The binder covers a mostly helical surface on a DNA replication complex GINS family protein from an unclassified Vulcanisaeta. One stretch of this surface presents a tryptophan, a leucine and a valine among charged and polar side chains, then runs into a loop. A second helical stretch contributes an isoleucine, with glutamine and glutamate nearby.

Target sequence: MLEVLIKRGVASLLDEDKIGSEEILKRVWLENRAPSELRELPRDFYVRARLSMVGGDQRSVRIYAQQLRELAQLRLRKILTLLAVNPGIADSRDFLDKLTIEEEELVKSIAPIIREFLNAVVGLQ

The starting binder is a nanobody (VHH), numbered sequentially along its chain rather than by an antibody scheme: QVQLVESGGGLVQAGGSLRLSCAASGYTSSIEQIGWFRQAPGKEREGVAAMIISVGEPLYADSVKGRFTISRDKGKNTVYLQMDSLKPEDTATYYCAAYILTSDGGLKIQWGQGTQVTVSS

Folding the sequences together gives this model.
């Protein structure tokens, strides 16, 4: 009984939270539509996308993964550009609210490194 | 190896209409998404409308919703942009763009040469 309830709950959650290829392509288009503007993604978007590949055939999963990689790389370029201009944006609620969990972890890891680099370049501590 | 050829641009008075065409040729089965971008002088290129091939779903920029309609002739691999109620701020070079699935599973954007749309006040 418990295993059946967990499986039904998991299946229901996965179905409701599943992200189709068309949503990935829509998100890619949104990022390319205004290249200087980072679009908001739900915090769990990449987790739900990875879970959406479970059970797919090999070709479909490969295509989906590459579309997802394209989206992530478009966003990464924008995030890194913003951090390079102003690493203090890592403390902005407005900026962080646009990020997934993975992207926020990346920003928190990289921003101090960028600050230290820039301080070292100009001789400050 | 996908080629995109735009046509239908021109000069039109504000409030008028134009219909752009984009004929796709070559390995068109690799097209995942096709649509239109535009660029005005001194501005960055922006997405106008697109169609996701797998589901036939149109996408529109907010600035053109209700005025522009994207459609597709599946048999001829041609995408159209019907532009109604045109405004001077719609003046731009319009580019057909296709998201192509590459042989290594990636995506690339193939661009057309562009067609000029000029809306006079």
């Amino acid at each position: 009984m418990l295993e059946v309830l967990i499986k039904r709950g998991v299946a229901s959650l996965l179905d409701e939270d599943k992200i189709g290829s068309e949503e990935i392509l829509k998100r890619v288009w949104l990022e390319n539509r205004a290249p200087s503007e980072l679009r908001e993604l739900p915090r769990d978007f990449y987790v739900r996308a990875r879970l959406s590949m479970v059970g797919g055939d090999q070709r479909s999963v490969r295509i989906y993964a590459q579309q997802l990689r394209e989206l992530a790389q478009l966003r990464l370029r924008k995030i890194l550009t913003l951090l390079a201009v102003n690493p203090g944006i890592a403390d902005s609620r407005d900026f962080l609210d646009k990020l997934t969990i993975e992207e926020e972890e990346l920003v928190k890891s990289i921003a101090p490194i960028i600050r230290e680099f820039l301080n070292a370049v100009v001789g400050l501590q | 190896q996908v080629q995109l050829v735009e046509s239908g641009g021109g000069l039109v008075q504000a409030g008028g209409s134009l219909r752009l065409s984009c004929a796709a040729s070559g390995y068109t089965s690799s097209i995942e998404q096709i649509g239109w971008f535009r660029q005005a002088p001194g501005k960055e290129r922006e997405g106008v409308a697109a169609m996701i091939i797998s589901v036939g779903e149109p996408l529109y920029a907010d600035s053109v919703k209700g005025r522009f309609t994207i459609s597709r002739d599946k048999g001829k691999n041609t995408v159209y942009l019907q532009m109604d109620s045109l405004k001077p701020e719609d003046t731009a070079t319009y580019y057909c763009a296709a998201y192509i699935l590459t042989s290594d599973g990636g995506l690339k954007i193939q661009w057309g040469q562009g067609t000029q749309v000029t809306v006079s006040s």

At the start, binder Q33, F37, A50 and L59 gather around target W29. Binder I52 lies against target E22, L25 and K26. In CDR3, Y99 meets target V28, L101 meets target I63, and L107 rests on target Q67 and E70. The framework adds hydrogen bonds, from binder E44 to target S36 and between the backbones of binder G47 and target R33.

All complexes here are computed models, and the binding outcomes drawn from them are predictions rather than measurements. Each candidate carries changes to the binder and is compared with the baseline, the best design so far.

## Candidate 1

With E32N and Q33M in CDR1 and L107F in CDR3, predicted affinity increases. Binder E32 only grazes target L25 and Q67, whereas the shorter, neutral asparagine settles against L25 and hydrogen-bonds to Q67. Binder M33 keeps the contact with target W29 and also reaches L25. Binder F107 stays on target E70 and trades Q67 for L25.

All the new side chains converge on target L25, so better burial of that leucine is a plausible explanation, though this comparison cannot apportion the credit. The candidate becomes the baseline.

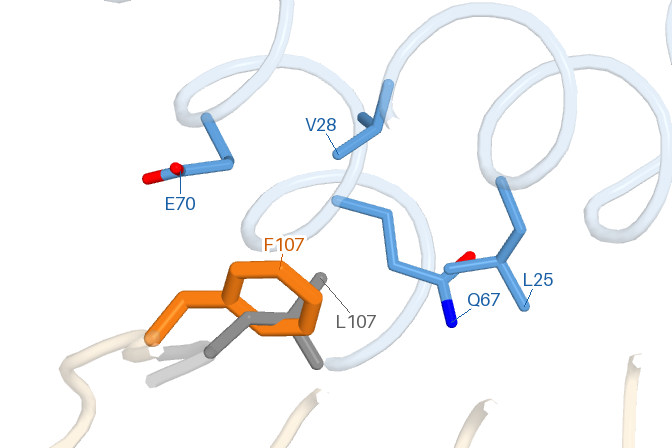
L107F beside target L25, V28, Q67 and E70, with the old side chain in gray, the new one in orange and target residues in blue. The close-ups each come from a single predicted structure, whose polar contacts are dashed; only those that persist from model to model count as bonds in the text.

## Candidate 2

G105L in CDR3 leaves predicted affinity about the same. The backbone hydrogen bond from this position to target Q66 survives, and the leucine adds side-chain contact with target R62 and Q66. Elsewhere, binder I52 regains target K26, while binder Y99 gives up contact with target W29 and hydrogen-bonds to target N32. The added contacts bring no clear benefit, and the change is not kept.

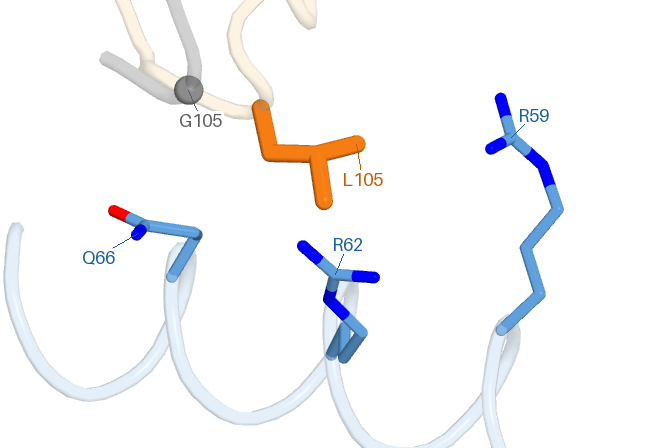
G105L with target R59, R62 and Q66.

## Candidate 3

Predicted affinity holds steady with V55T in CDR2. The valine only brushes target E22, and the similarly sized but more polar threonine makes no lasting target contact. The hydrogen bond from binder Y99 to target N32 appears again. Position 55 seems too peripheral for this swap to matter, and the baseline keeps valine.

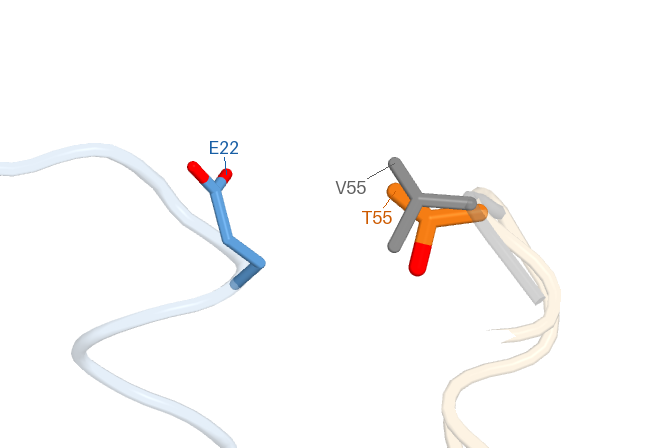
V55T with target E22.

## Candidate 4

Y99A in CDR3 sharply decreases predicted affinity. In the baseline, the tyrosine lies against target V28 and W29; with alanine, the binder cannot be placed on the target with confidence. Removing the ring probably leaves this hydrophobic patch poorly covered, although there is no reliable structure to confirm it. Binder Y99 stays.

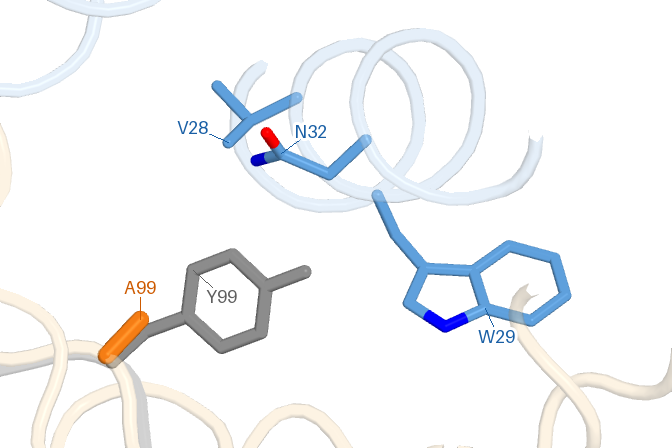
Y99A laid onto the baseline pose, with target V28, W29 and N32.

## Candidate 5

Combining N32D, I52A and G106P, one in each CDR, brings a large decrease in predicted affinity. No dependable binding geometry emerges, so only the baseline contacts offer clues. Aspartate puts a charge where binder N32 meets target L25 and Q67. Alanine removes most of the side chain that covers target E22 and L25 from position 52. Binder G106 has no steady contact, but proline could restrict the shape of CDR3. Any of these may contribute, and none is kept.

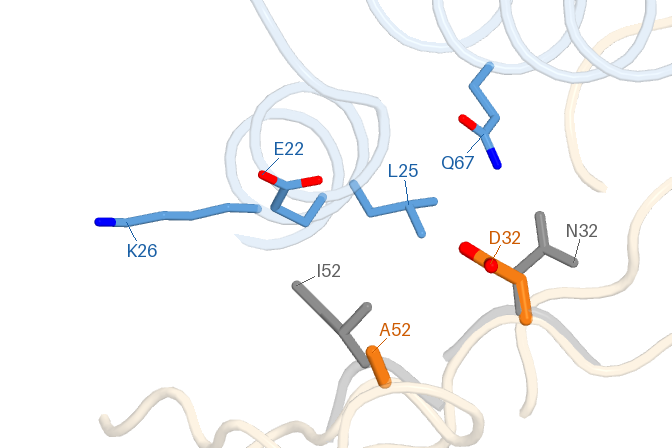
N32D and I52A laid onto the baseline pose, with target E22, L25, K26 and Q67.

## Candidate 6

N32A, I52F and Y99V together decrease predicted affinity steeply. The placement of the binder is uncertain. Alanine cannot make the side-chain hydrogen bond to target Q67, phenylalanine may crowd target E22 and L25, and valine lacks the tyrosine's reach toward target V28 and W29. Loss of the ring would fit the Y99A result, but the accompanying changes prevent a firm assignment. The baseline stands.

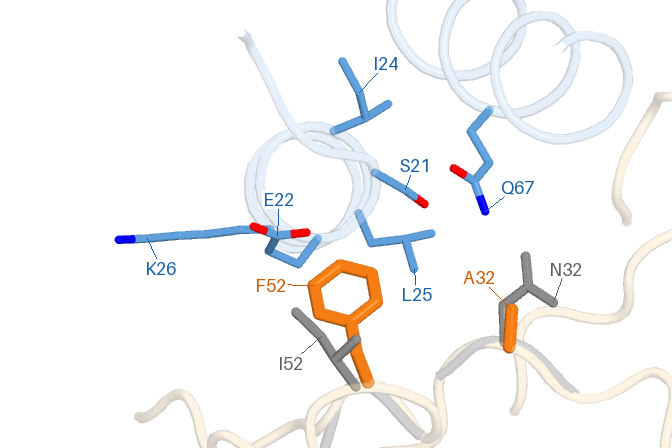
I52F and N32A superimposed on the baseline pose, near target residues including E22, L25, K26 and Q67.

## Candidate 7

G105P in CDR3 makes little difference to predicted affinity. Proline loses the glycine's backbone hydrogen bond to target Q66 and only skims target Q66 and R69. Binder Y99 again exchanges its contact with target W29 for a hydrogen bond to target N32. Neither glycine's flexibility nor its hydrogen bond appears essential at position 105. The change is not carried forward.

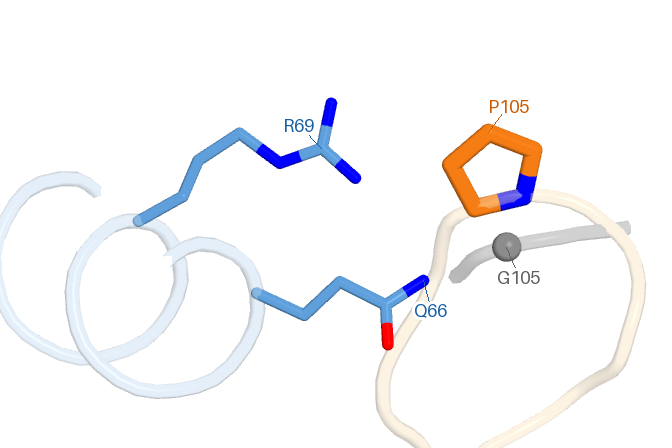
G105P with target Q66 and R69.

## Candidate 8

With A50L and V55L in CDR2 and L101Y in CDR3, predicted affinity decreases greatly. The complex has no reliable modelled arrangement. Each change adds bulk: binder A50 sits directly against target W29, binder V55 is at the fringe near target E22, and binder L101 touches target I63 and Q66. Crowding at position 50 or 101 is a reasonable guess, and the set is dropped.

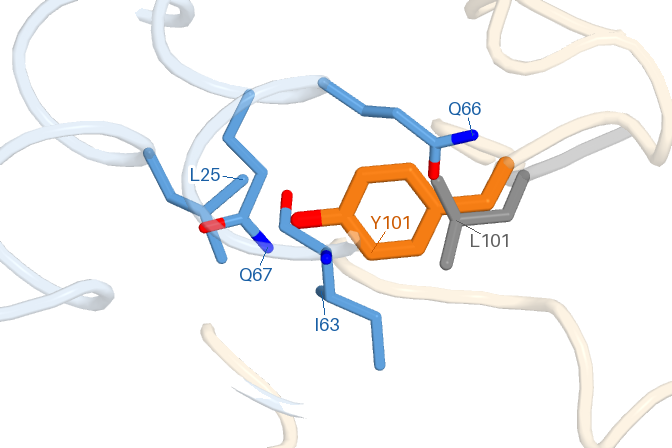
L101Y laid onto the baseline pose, with target L25, I63, Q66 and Q67.

## Candidate 9

The CDR3 changes L101I, G105S and G106F leave predicted affinity essentially level. Binder residue 101 shifts from target I63 and Q66 to Q66 and Q67. The serine touches target Q66 without the earlier backbone hydrogen bond, and the phenylalanine hardly reaches it. Binder I52 picks up target K26, while binder Y99 loses target W29. This part of the loop seems to accommodate varied side chains, but the baseline is unchanged.

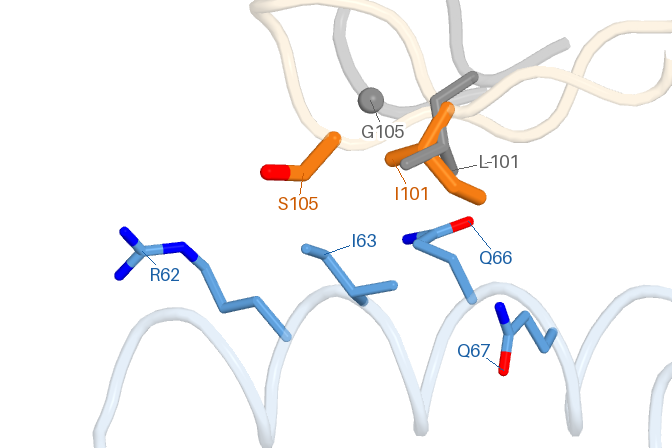
L101I and G105S with target R62, I63, Q66 and Q67.

## Candidate 10

A50I in CDR2 causes a large decrease in predicted affinity. The alanine's methyl group rests against target W29, and with isoleucine the binder has no convincing docked position. The space beside the tryptophan probably cannot hold a branched side chain, which also makes A50L a suspect in candidate 8. Alanine is retained.

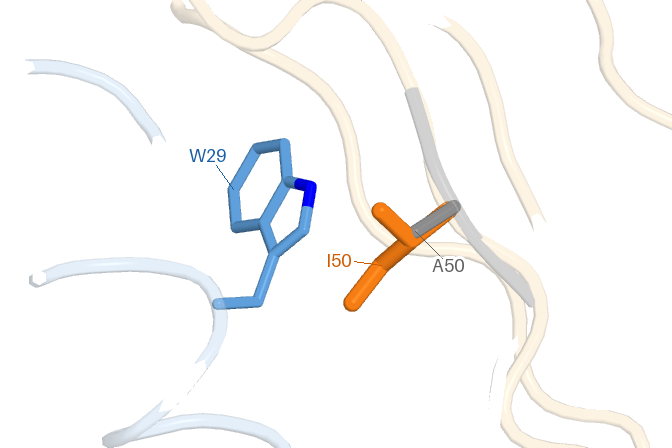
A50I superimposed on the baseline pose, with target W29.

## Candidate 11

Predicted affinity decreases sharply with I52T and L59Y in CDR2 and G105Y in CDR3. The modelled complex is too uncertain to show new contacts. Threonine offers less hydrophobic surface to target E22 and L25 than isoleucine does, and tyrosine may fit poorly where binder L59 meets target K26 and W29. Since position 105, next to target Q66, tolerates leucine, proline and serine, the CDR2 changes are the likelier causes, though neither is isolated. All are discarded.

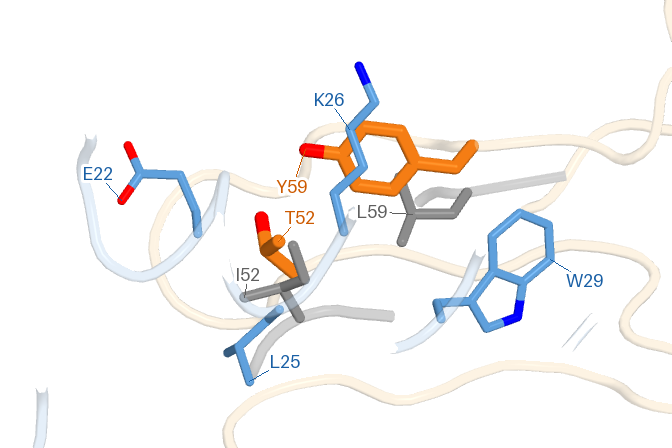
L59Y and I52T with target E22, L25, K26 and W29.

## Candidate 12

F107L restores the starting residue in CDR3, and predicted affinity is about unchanged. Leucine keeps the phenylalanine's contacts with target L25 and E70 and also touches target V28. An aromatic ring thus seems unnecessary in this background, which points to E32N, Q33M or both as the source of the gain in candidate 1. The baseline keeps F107.

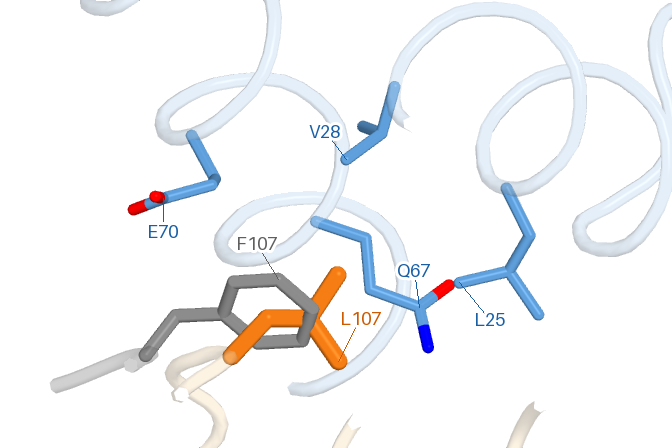
F107L with target L25, V28, Q67 and E70.

## Candidate 13

With A50W in CDR2, predicted affinity decreases steeply. A bulky indole replaces the methyl group facing target W29, and no trustworthy pose results. Two tryptophans can stack in principle, but they need room to do so. Together with A50I, this suggests a size limit that applies to aliphatic and aromatic side chains alike. Binder A50 stays.

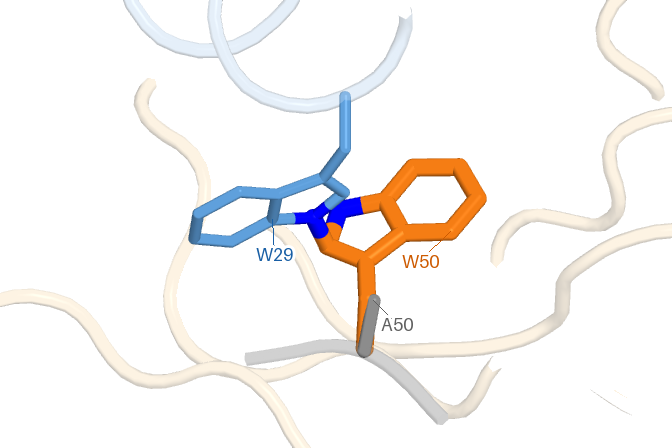
A50W with target W29.

## Candidate 14

I100Y, G105L and I109L, all in CDR3, produce a large increase in predicted affinity. Binder L105 lies against target R62 and I63, in place of the glycine's backbone hydrogen bond to target Q66. Position 100 has no steady target contact before or after, and position 109 loosens its contact with target N32.

The surrounding interface also adjusts. Binder M33 reaches target V28, binder I52 regains target K26, and binder L101 loses target Q66. Binder Y99 leaves target W29 and hydrogen-bonds to target N32, a shift also seen in neutral candidates.

G105L alone is neutral in candidate 2, so the gain appears to need at least one of its companions. They may reshape the loop, but the contacts do not explain the size of the effect. All three changes enter the baseline.

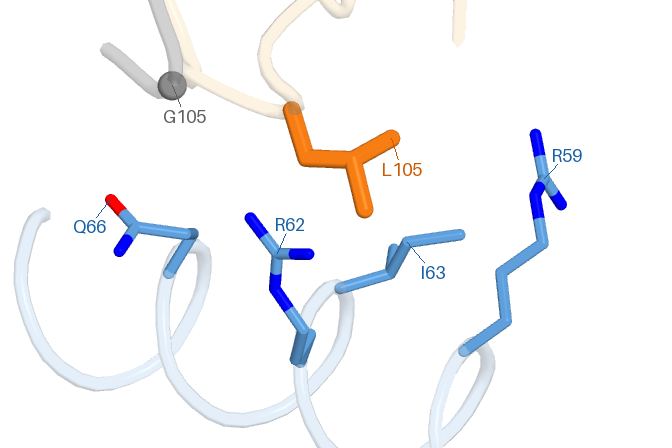
G105L with target R59, R62, I63 and Q66.

## Candidate 15

L101T in CDR3 increases predicted affinity. Threonine keeps the leucine's contact with target I63. Binder L105 now extends to target R59, and framework residue A61 meets target R33, although binder N32 loses its hydrogen bond to target Q67. The smaller, more polar side chain may let the loop settle against this largely polar helix while still covering the isoleucine. T101 is carried forward into the new baseline.

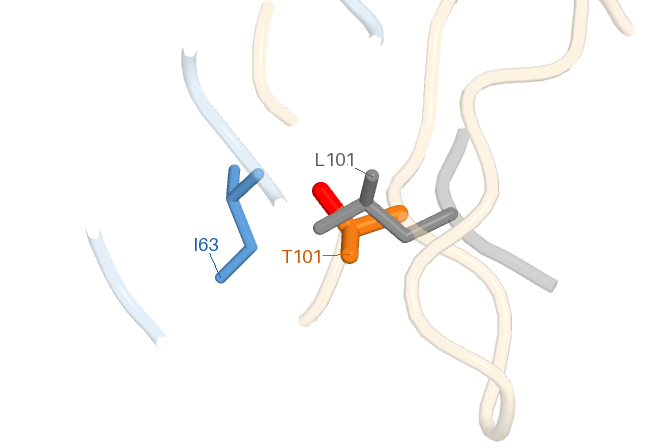
L101T with target I63.

## Candidate 16

A large decrease in predicted affinity follows N32Q, S54R and F107A, one in each CDR. Binder Q32 hydrogen-bonds to target Q67 but leaves target L25. Binder R54 forms a salt bridge with target E22, where serine had no steady contact. Alanine at 107 scarcely reaches target Q66, whereas phenylalanine spans target L25, Q66, Q67 and E70.

Binder Y99 gains target L25 but loses its hydrogen bond to target N32, and binder E44 and I52 lose target P35 and K26, respectively. The new polar interactions apparently fail to offset the lost packing, though no single change can be blamed. The baseline stands.

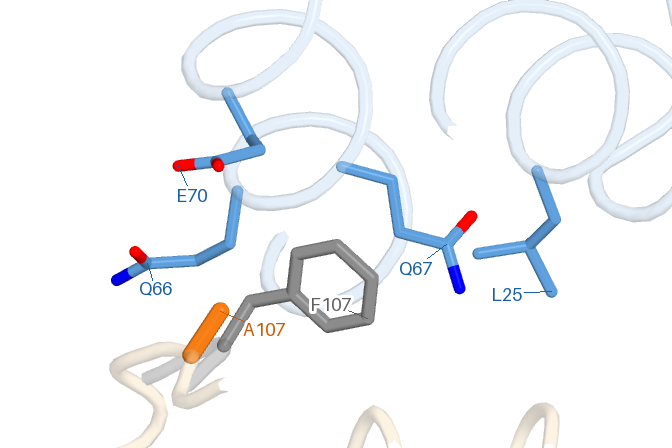
F107A with target L25, Q66, Q67 and E70.

## Candidate 17

S54G in CDR2, with T101R and F107L in CDR3, greatly decreases predicted affinity. Position 54 remains without a steady contact. Binder R101 still touches target I63 but brings its positive charge close to target R59. Binder L107 retains target Q67 and E70 while losing L25 and Q66. Binder N32 also loses target L25, and binder I52 loses target E22.

Charge repulsion is a plausible cause, especially as F107L is neutral in an earlier background, but thinner coverage of target L25 may contribute. None of the changes is kept.

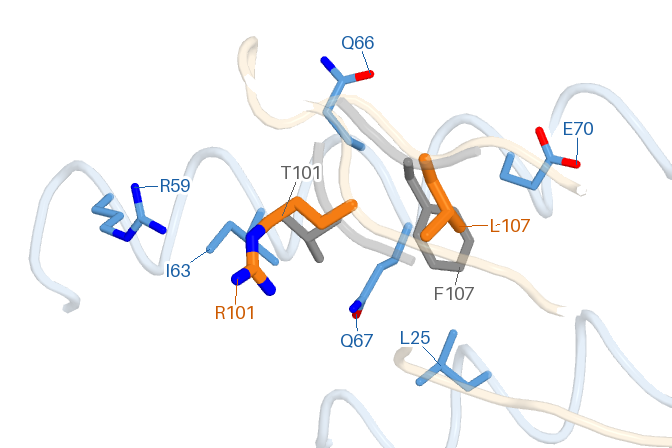
F107L and T101R with target L25, R59, I63, Q66, Q67 and E70.

## Candidate 18

With N32L and M33Q in CDR1 and F107L in CDR3, predicted affinity decreases. Binder L32 keeps target L25 and adds Q67. Binder Q33 stays on target W29 and hydrogen-bonds to the backbone of target L25, but lacks methionine's packing against L25 and V28. Binder L107 also loses target L25.

A backbone hydrogen bond appears between binder G47 and target N32, along with a salt bridge between binder D62 and target R33. As in candidate 16, polar gains seem not to repay the loss of hydrophobic contact. The baseline is retained.

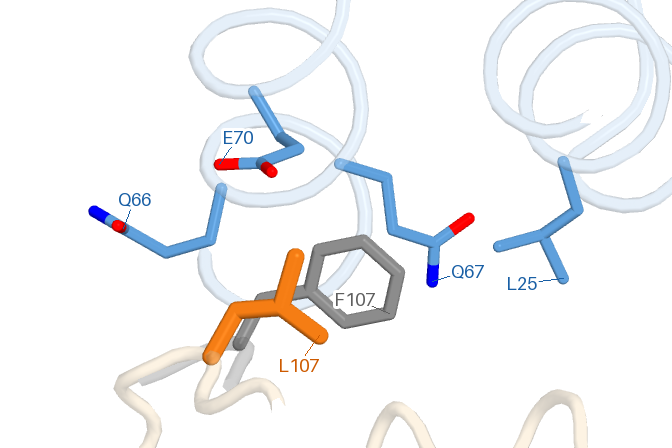
F107L with target L25, Q66, Q67 and E70.

## Final design

The best design overall is candidate 15: QVQLVESGGGLVQAGGSLRLSCAASGYTSSINMIGWFRQAPGKEREGVAAMIISVGEPLYADSVKGRFTISRDKGKNTVYLQMDSLKPEDTATYYCAAYYTTSDLGFKLQWGQGTQVTVSS

It carries E32N, Q33M, I100Y, L101T, G105L, L107F and I109L. Its predicted affinity is far higher than that of the starting nanobody, and its interface is modelled with confidence.

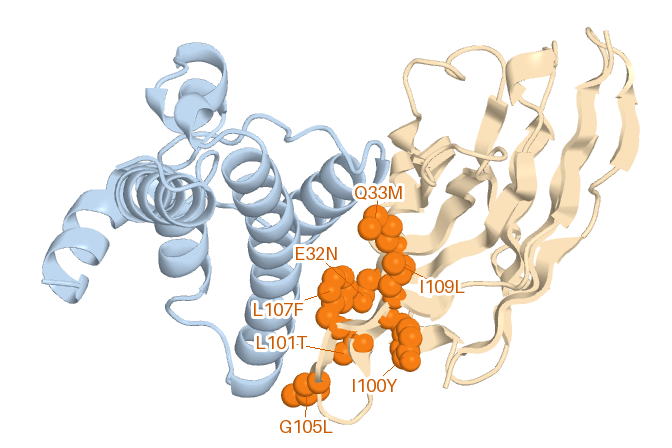
The whole final complex, with the target in pale blue, the binder in pale orange and the side chains that differ from the start as orange spheres.

## What the target wants from a binder

The predictions favor close hydrophobic coverage of target L25, V28 and W29. A flexible methionine at binder position 33 spans this patch, with a neutral asparagine at 32 beside it. The clearest single-change evidence supports a small alanine at 50 and a large tyrosine at 99, which in the final model touches target V28 and hydrogen-bonds to target N32 and E70. Aliphatic binder I52 and L59 complete the cover, though they are varied only in combinations. Framework residues F37, E44, G47 and A61 meet the target from N32 to S36 and remain untested.

Along the target helix from R59 to E70, the predictions favor a compact threonine at binder position 101 and a substantial hydrophobic residue at 107, where phenylalanine is retained and leucine matches it in one background. Leucine at 105 is favored in company with binder Y100 and L109.

The models argue against enlarging binder position 50 or removing the ring at 99. Less directly, they disfavor trimming 52 or 107, making 33 polar, and placing a positive charge at 101 near target R59. Extra hydrogen bonds and salt bridges are not expected to help when they come at the expense of packing around target L25.